The starting design is a 68-residue minibinder for which the modelling finds no reliable way of sitting on its target, a glyoxalase from Desulfarculaceae. All structures here are model-generated, and every effect on binding is predicted from those interfaces rather than measured.

Target sequence: MELKLDHVHLRCQDLEAAVSYYQKMLGGEVVARIEARGMPLVRMKVGDVFLAFSPQRDDEPEPQSGLHWGTYELGFWVDDVQRAYEELKAKGAEFVIEPMELRPGVWAAFFLAPDGVKIEILHRD

Starting design: GFPKFRRLLEVIFGDSRRADEALRRILSAPDPDAEMRAIAREHFPGDDRAAEQFFQQMRRRFREAAAQ

Structure prediction before any mutation:
Amino acid sequence: MELKLDHVHLRCQDLEAAVSYYQKMLGGEVVARIEARGMPLVRMKVGDVFLAFSPQRDDEPEPQSGLHWGTYELGFWVDDVQRAYEELKAKGAEFVIEPMELRPGVWAAFFLAPDGVKIEILHRD
Amino acid sequence: GFPKFRRLLEVIFGDSRRADEALRRILSAPDPDAEMRAIAREHFPGDDRAAEQFFQQMRRRFREAAAQ
Repeated sequence: MELKLDHVHLRCQDLEAAVSYYQKMLGGEVVARIEARGMPLVRMKVGDVFLAFSPQRDDEPEPQSGLHWGTYELGFWVDDVQRAYEELKAKGAEFVIEPMELRPGVWAAFFLAPDGVKIEILHRD
Repeated sequence: GFPKFRRLLEVIFGDSRRADEALRRILSAPDPDAEMRAIAREHFPGDDRAAEQFFQQMRRRFREAAAQ
């Protein structure tokens, strides 16, 4: 069996705010806007992966920030964590952990995106 | 105030109540640095290098919040 990650689906309290955030912060490119079951769905390319965005229904629980069981974060490899940090910070990204060397040759930083999503930028030598 | 620093603690603990408790302990402690270092060590158990780096970042952000 060969597998490839196609996408990650994000549920959004404010669909257009989340879409705009990922376009601004990560250079996301909207590749489709469709309607599924009467609800909008946005598909975006971010580097080599797709993100799907759909609005939270009124009867769904509110997202929790921080640690909860399941998907903890989205990690993106970058060429230079310090440079990416400076660019993202200048764009208004809210960093929780600024660049640090987790292990020799492994650099990371973490910022908070809409709807409680934590984003890691990392580089491994 | 401390709203940005409290938000940092909230993301660290994943729990608003624990973040409030941690902030109260830091603000009331005779040595706030000792409290923040303990938090960093709990987050990076057994990894003194990462814990120290995280403590230094946390202390800087606390001091910036206290100065405003």

Each trial makes replacements in the best binder so far, called the incumbent, and is judged against it.

## Trial 1: Glu10→Arg and Asp47→Leu

Glu10→Arg in helix 1 and Asp47→Leu in a loop together have a positive predicted effect. The binder now adopts a defined pose, with Arg10 grazing target Gly66 and Leu47 just reaching target Leu102 and Arg103. Such faint contacts explain little, and neither replacement can be credited alone. Both are carried forward.

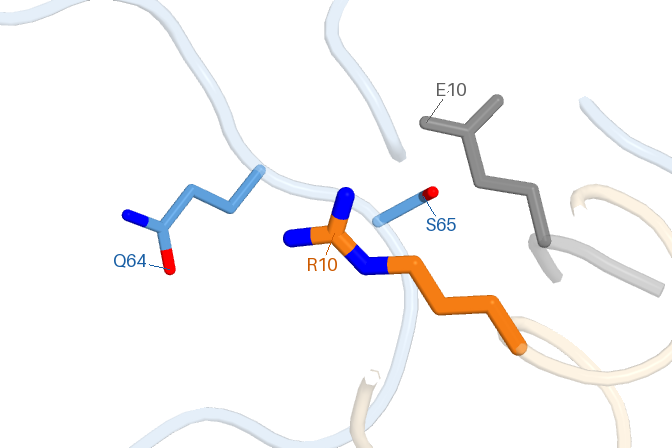
Glu10→Arg is shown with target Gln64 and Ser65, the old side chain in gray, the new in orange and target residues in blue. Throughout, dashed lines are the polar contacts of just the one model drawn; the text goes by what most predictions agree on, which may be fewer bonds.

## Trial 2: Arg7→Ile and Phe44→Val

With Arg7→Ile and Phe44→Val, the design comes out far behind in the prediction. In the incumbent, Arg7 of helix 1 forms a salt bridge with target Glu94, while the loop residue Phe44 rests against target Met100 and Leu102. The variant cannot be placed reliably at all. Losing the charge pair, shrinking the hydrophobic side chain, or both could be responsible.

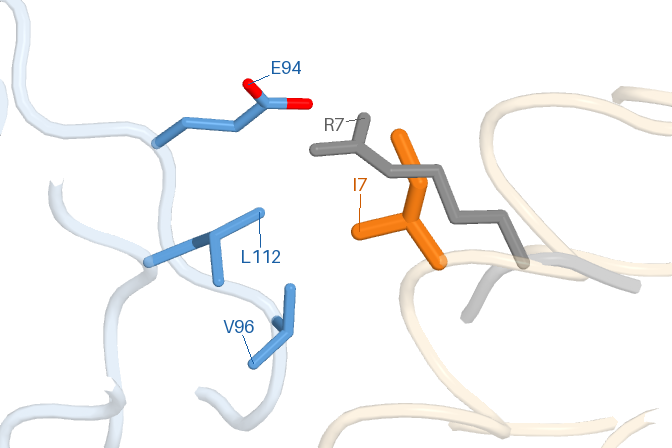
Arg7→Ile is shown with target Glu94, Val96 and Leu112.

## Trial 3: Val11→Met

Val11→Met, in helix 1, is computed to be favorable. Valine lies against target Val96 and Leu112 and makes a backbone hydrogen bond to Lys118. Methionine keeps both hydrophobic partners and reaches Glu94, without that bond.

The pose also shifts. Binder Phe44 gains target Ile97, binder Ala50 draws back from target Leu102, and binder Arg61 exchanges its salt bridge with target Glu98 for a hydrogen bond to the Val96 backbone. The longer, flexible side chain may allow a better overall seating. This design becomes the incumbent.

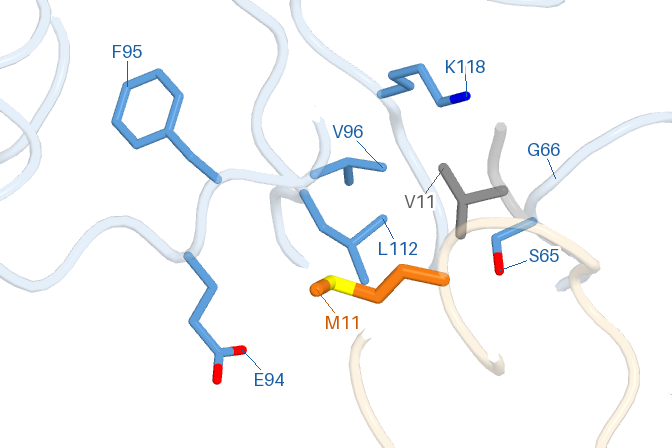
Val11→Met is shown with target residues including Glu94, Val96, Leu112 and Lys118.

## Trial 4: Arg7→Leu and Ala50→Gly

The pair Arg7→Leu and Ala50→Gly comes out ahead in the prediction. Position 7 gives up its salt bridge with target Glu94 and settles against Val96 and Leu112, natural partners for leucine. Position 50, in helix 4, makes only glancing contact before and after.

The binder moves again: its Leu8 and Met11 meet target Ile97 as its Phe44 and Phe54 leave that residue, and Met11 trades target Leu112 for Phe110. A better hydrophobic fit along helix 1 is plausible, although the two contributions cannot be separated. Both replacements are kept.

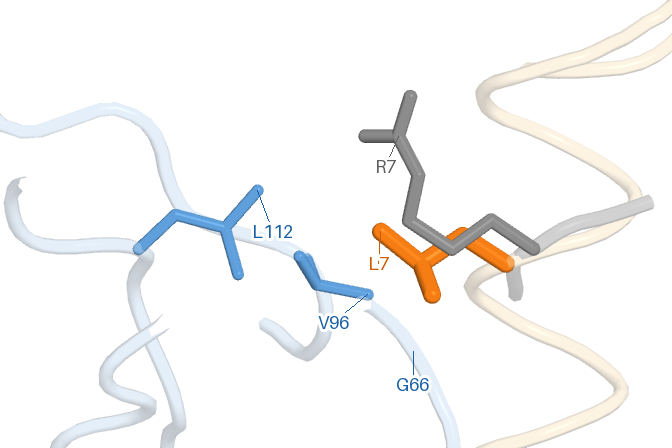
Arg7→Leu is shown with target Gly66, Val96 and Leu112, the old binder laid onto the new pose.

## Trial 5: Leu8→Phe and Arg49→Lys

For Leu8→Phe in helix 1 with Arg49→Lys in helix 4, the predicted effect is negative. Each keeps its target partners, Val96 and Ile97 for position 8 and Trp107 for position 49. However, binder Leu7 loses target Leu112, and binder Leu47 loses target Leu102. The bulkier ring may displace its neighbor, but lysine could share the responsibility.

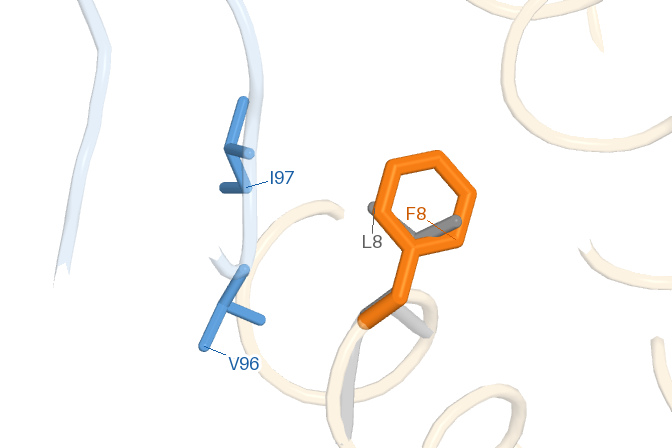
Leu8→Phe is shown with target Val96 and Ile97.

## Trial 6: Gln53→Ser

Gln53→Ser, in helix 4, is computed to be unfavorable. Glutamine does two jobs, lying against target Met100 and Trp107 while hydrogen-bonding to the Glu101 backbone. Serine only brushes Pro99 and Met100, and binder Leu47 slips off target Leu102. Although still polar, serine is probably too short for either job.

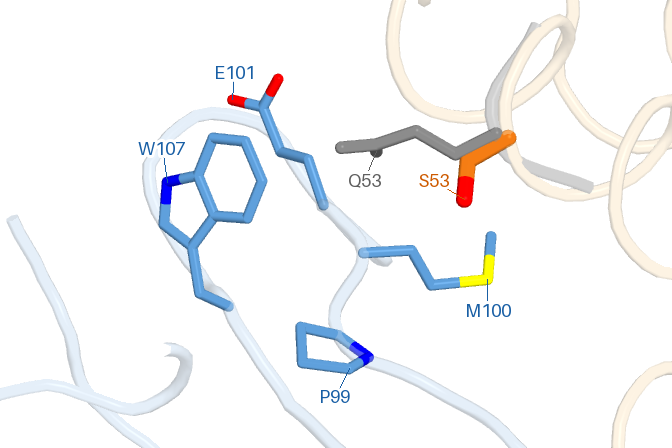
Gln53→Ser is shown with target Pro99, Met100, Glu101 and Trp107.

## Trial 7: Gln57→His

The helix 4 replacement Gln57→His has a strongly negative predicted effect. Histidine preserves glutamine's contact with target Glu98, including the hydrogen bond to its backbone, and adds Ile97. The losses lie elsewhere: binder Leu8 leaves target Val96, and binder Arg61 no longer bonds to that residue's backbone. The rigid ring may fit locally only at the expense of the surrounding interface.

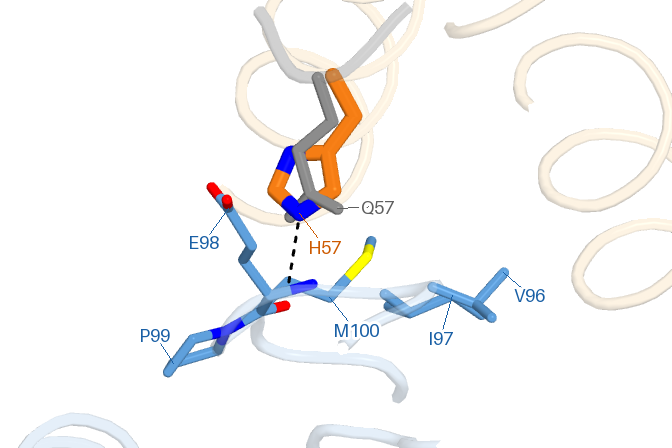
Gln57→His is shown with the target stretch from Val96 to Met100.

## Trial 8: Leu7→Asn

Leu7→Asn comes out behind in the prediction. Where leucine covers target Val96 and Leu112, asparagine scarcely meets Val96, and binder Leu8 loses Val96 too. The two side chains branch similarly, so the likely difficulty is a smaller, polar amide facing a hydrophobic patch that offers it no hydrogen bond.

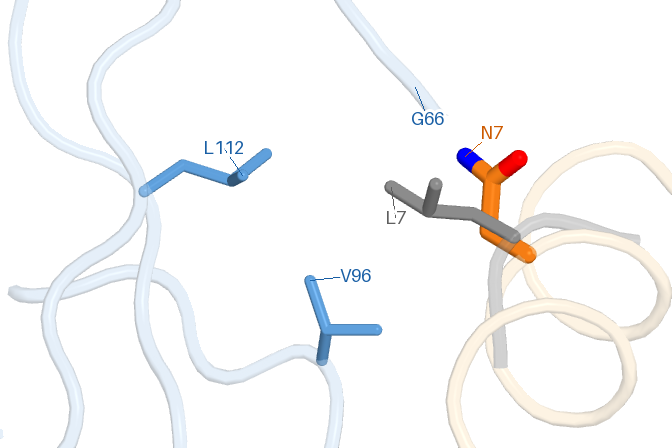
Leu7→Asn is shown with target Gly66, Val96 and Leu112.

## Trial 9: Leu8→Phe and Gln53→Ser

Combining Leu8→Phe with Gln53→Ser is computed to be unfavorable. Phenylalanine keeps target Val96 and Ile97 but finds no new partner. Serine contacts target Met100 while giving up Trp107 and the Glu101 backbone bond, and binder Leu47 loses target Leu102. Serine is already unfavorable alone, and the larger residue at position 8 does not rescue it.

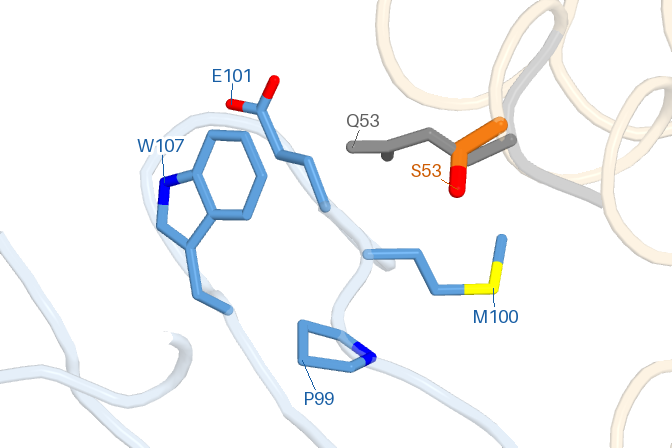
Gln53→Ser in the double variant is shown with target Pro99, Met100, Glu101 and Trp107.

## Trial 10: Arg10→Val

Arg10→Val leaves the prediction essentially level. Both side chains lean on Leu67 in a target loop, so this contact apparently needs neither arginine's length nor its positive charge. The incumbent stays, with Arg10.

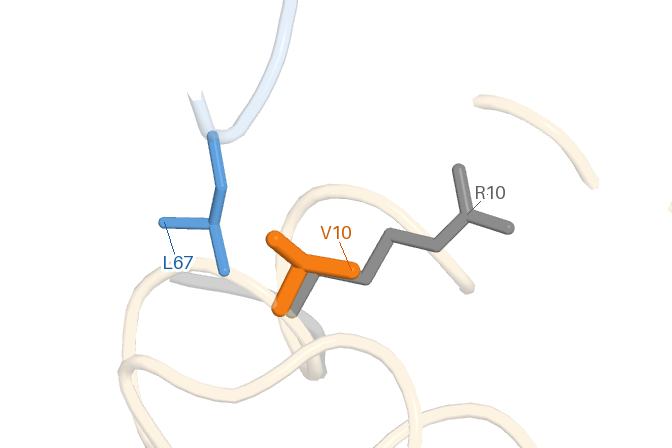
Arg10→Val is shown with target Leu67.

## Trial 11: Gly50→Tyr

Gly50→Tyr is computed to be highly unfavorable. Glycine hardly touches target Met100 and Glu101, whereas tyrosine spreads across Glu101, Leu102, Arg103 and Pro104. Binder Gln53 and Arg61 also gain packing. Yet binder Phe44 loses both target Met100 and Leu102, and binder Leu47 loses Glu101. The ring seems to act as a wedge, claiming surface that Leu47 already covers and lifting Phe44 away.

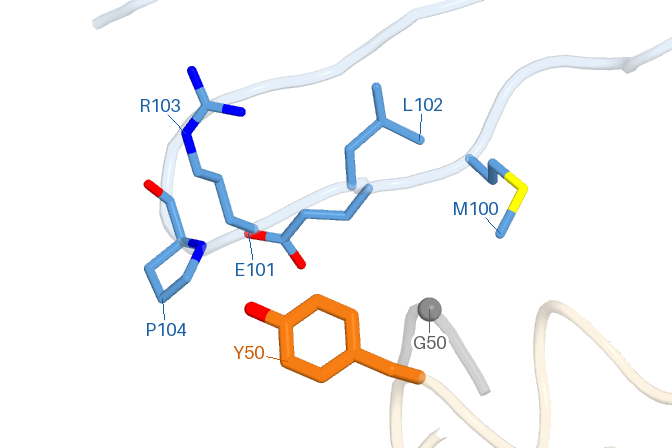
Gly50→Tyr is shown with the target stretch from Met100 to Pro104.

## Trial 12: Gln53→Arg

Gln53→Arg puts the design far behind in the prediction. Arginine still lies against target Met100 and Trp107, but its hydrogen bond goes to the backbone of Pro99 instead of Glu101. Binder Arg49 loses target Trp107, and binder Leu47 loses target Leu102. Taken with the serine result, this suggests a site suited to glutamine's particular reach and neutral amide.

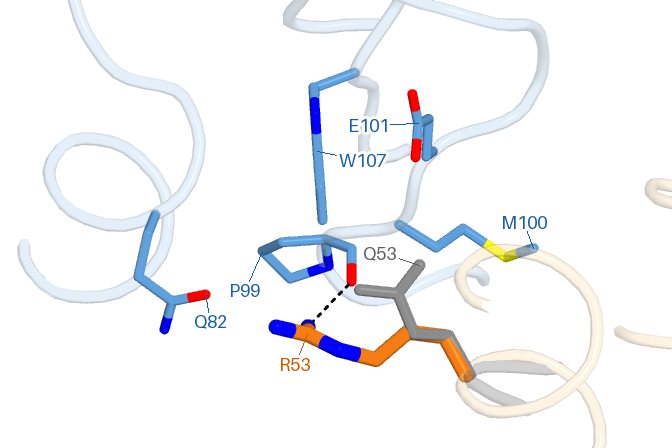
Gln53→Arg is shown with target Gln82, Pro99, Met100, Glu101 and Trp107.

## Trial 13: Ser16→His

The predicted effect of Ser16→His, in helix 2, is about neutral. Histidine turns a marginal approach to target Leu67 into fuller contact, while binder Leu47 loses target Leu102. The changes may cancel, or both may matter little, so that same loss need not explain the earlier setbacks. Ser16 is retained.

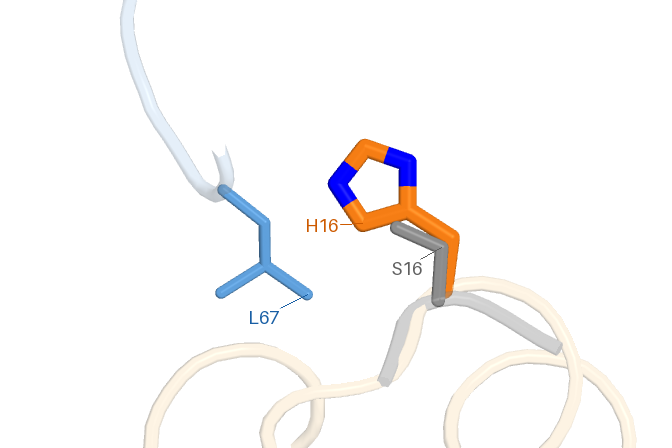
Ser16→His is shown with target Leu67.

## Trial 14: Arg10→Glu

Arg10→Glu, which restores the starting residue, comes out ahead in the prediction. Glutamate rests on target Leu67 just as arginine does, so the contacts do not explain the gain. Since neutral valine makes no clear difference, the negative charge itself may help. The result also suggests, without proving it, that Leu47 is the useful half of trial 1. Glu10 enters the incumbent.

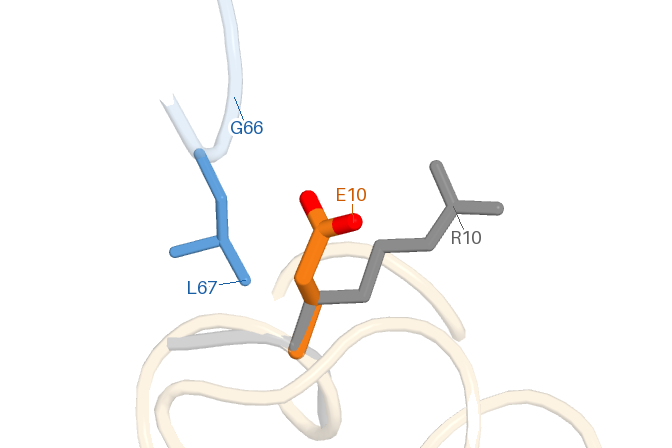
Arg10→Glu is shown with target Gly66 and Leu67.

## Trial 15: Leu47→Asn

Leu47→Asn has a negative predicted effect. From its loop, leucine lies across target Glu101, Leu102, Arg103 and Pro104. Asparagine replaces that packing with hydrogen bonds to the backbone of Glu101 and Leu102. Polar groups must shed water to form such bonds, so the net return probably falls short of leucine's broad contact.

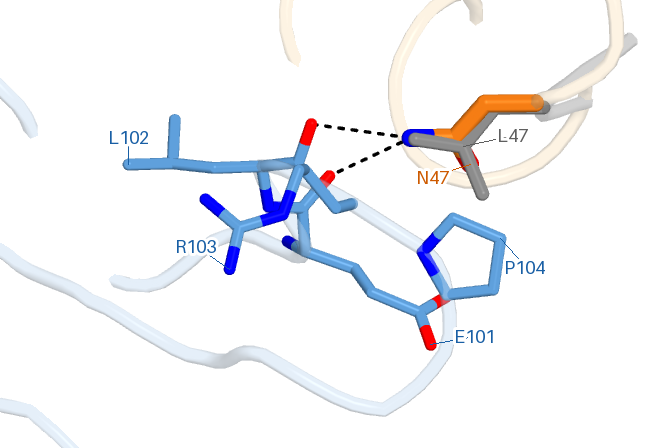
Leu47→Asn is shown with target Glu101, Leu102, Arg103 and Pro104.

## Trial 16: Gln53→Ser with Glu10 present

Made in the incumbent carrying Glu10, Gln53→Ser again comes out behind in the prediction. Serine retains target Met100 but loses Trp107 and the bond to the Glu101 backbone. No other contact is lost this time, strengthening the inference that glutamine's own interactions matter.

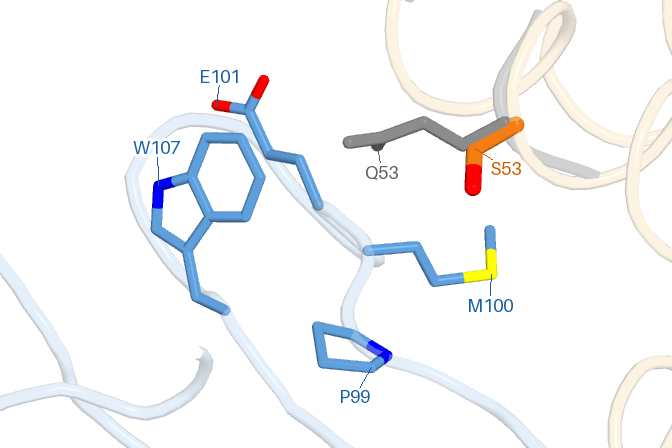
Gln53→Ser is shown beside target Pro99, Met100, Glu101 and Trp107.

## Trial 17: Leu47→Tyr

Leu47→Tyr is computed to be unfavorable. Tyrosine keeps target Arg103 and Pro104 and bonds to the Glu101 backbone, but gives up leucine's packing against Glu101 and Leu102. Binder Arg49 and Gln53 both lose target Trp107. As with asparagine, a new hydrogen bond appears not to repay the lost fit.

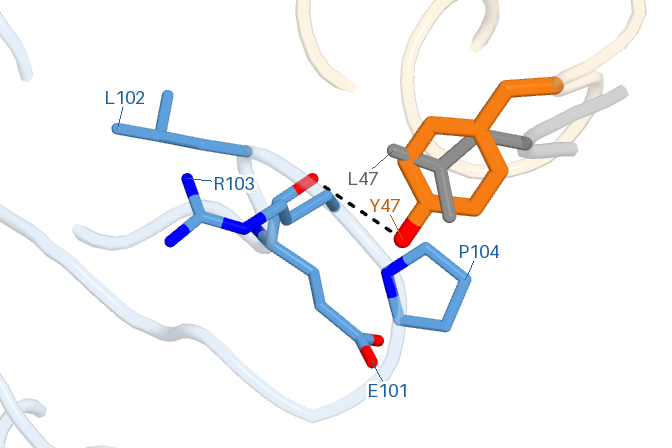
Leu47→Tyr is shown with target Glu101, Leu102, Arg103 and Pro104.

## Trial 18: Leu47→Asn and Arg61→Lys

Together, Leu47→Asn and Arg61→Lys have a negative predicted effect. Asparagine again swaps packing for backbone bonds. In helix 4, Arg61 bonds to the backbone of target Phe95 and Val96 and pairs with Glu98, whereas lysine merely rests on Val96. Binder Met11 also loses target Ile97, while binder Arg49 gains contact with target Glu101. A single amino group probably cannot reproduce arginine's network, but Asn47 is unfavorable by itself, so lysine's share is uncertain.

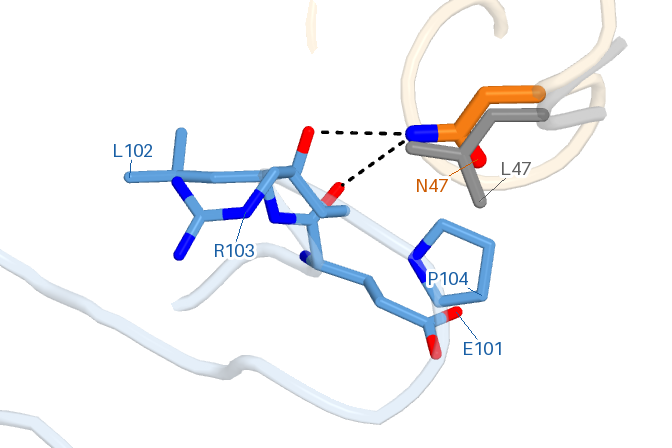
Leu47→Asn in the double variant is shown with the target stretch from Glu101 to Pro104.

## The resulting design

The best design overall is the incumbent from trial 14. It carries Arg7→Leu, Val11→Met, Asp47→Leu and Ala50→Gly, has a confidently modelled interface, and comes out far ahead of the start in the prediction.

Final design: GFPKFRLLLEMIFGDSRRADEALRRILSAPDPDAEMRAIAREHFPGLDRGAEQFFQQMRRRFREAAAQ

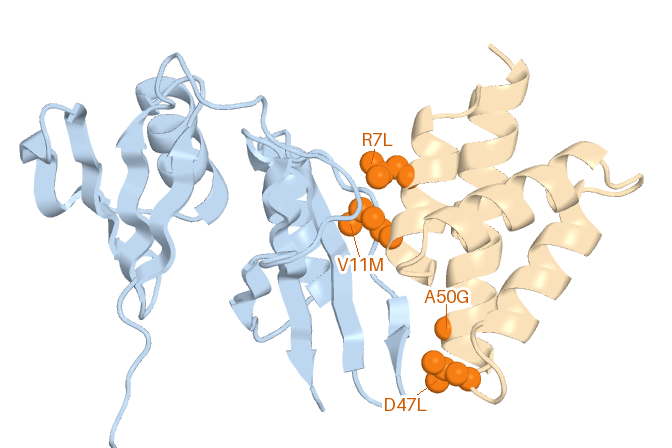
The whole final complex is shown with the target in pale blue, the binder in pale orange and side chains that differ from the start as orange spheres.

## What this target wants from a binder

The predictions favor hydrophobic coverage at both ends of the target stretch from Phe95 to Pro104. At one end, binder Leu7, Leu8, Met11 and Ile12 cover target Val96, Ile97, Met100, Phe110 and Leu112. Single replacements support leucine over asparagine at position 7 and methionine over valine at 11. At the other end, binder Phe44 lies on target Met100 and Leu102, and binder Leu47 spans target Glu101 to Pro104.

Along helix 4, the favored design uses polar side chains of matching reach. Binder Gln53 and Gln57 bond to the target backbone at Glu101 and Glu98, respectively, and glutamine leads every alternative tried at either position. Binder Arg49 pairs with target Glu101, and binder Arg60 and Arg61 with target Glu98, with Arg61 also bonding to backbone, though none of these arginines is tested alone. Beside target Leu67 the predictions are more tolerant, with a preference for glutamate at binder position 10.

The predictions argue against tyrosine in place of the small residue at position 50, serine or arginine at 53, histidine at 57, and trading leucine's packing at 47 for hydrogen bonds. On this surface, added contacts tend to be computed as unfavorable when they unsettle those already in place.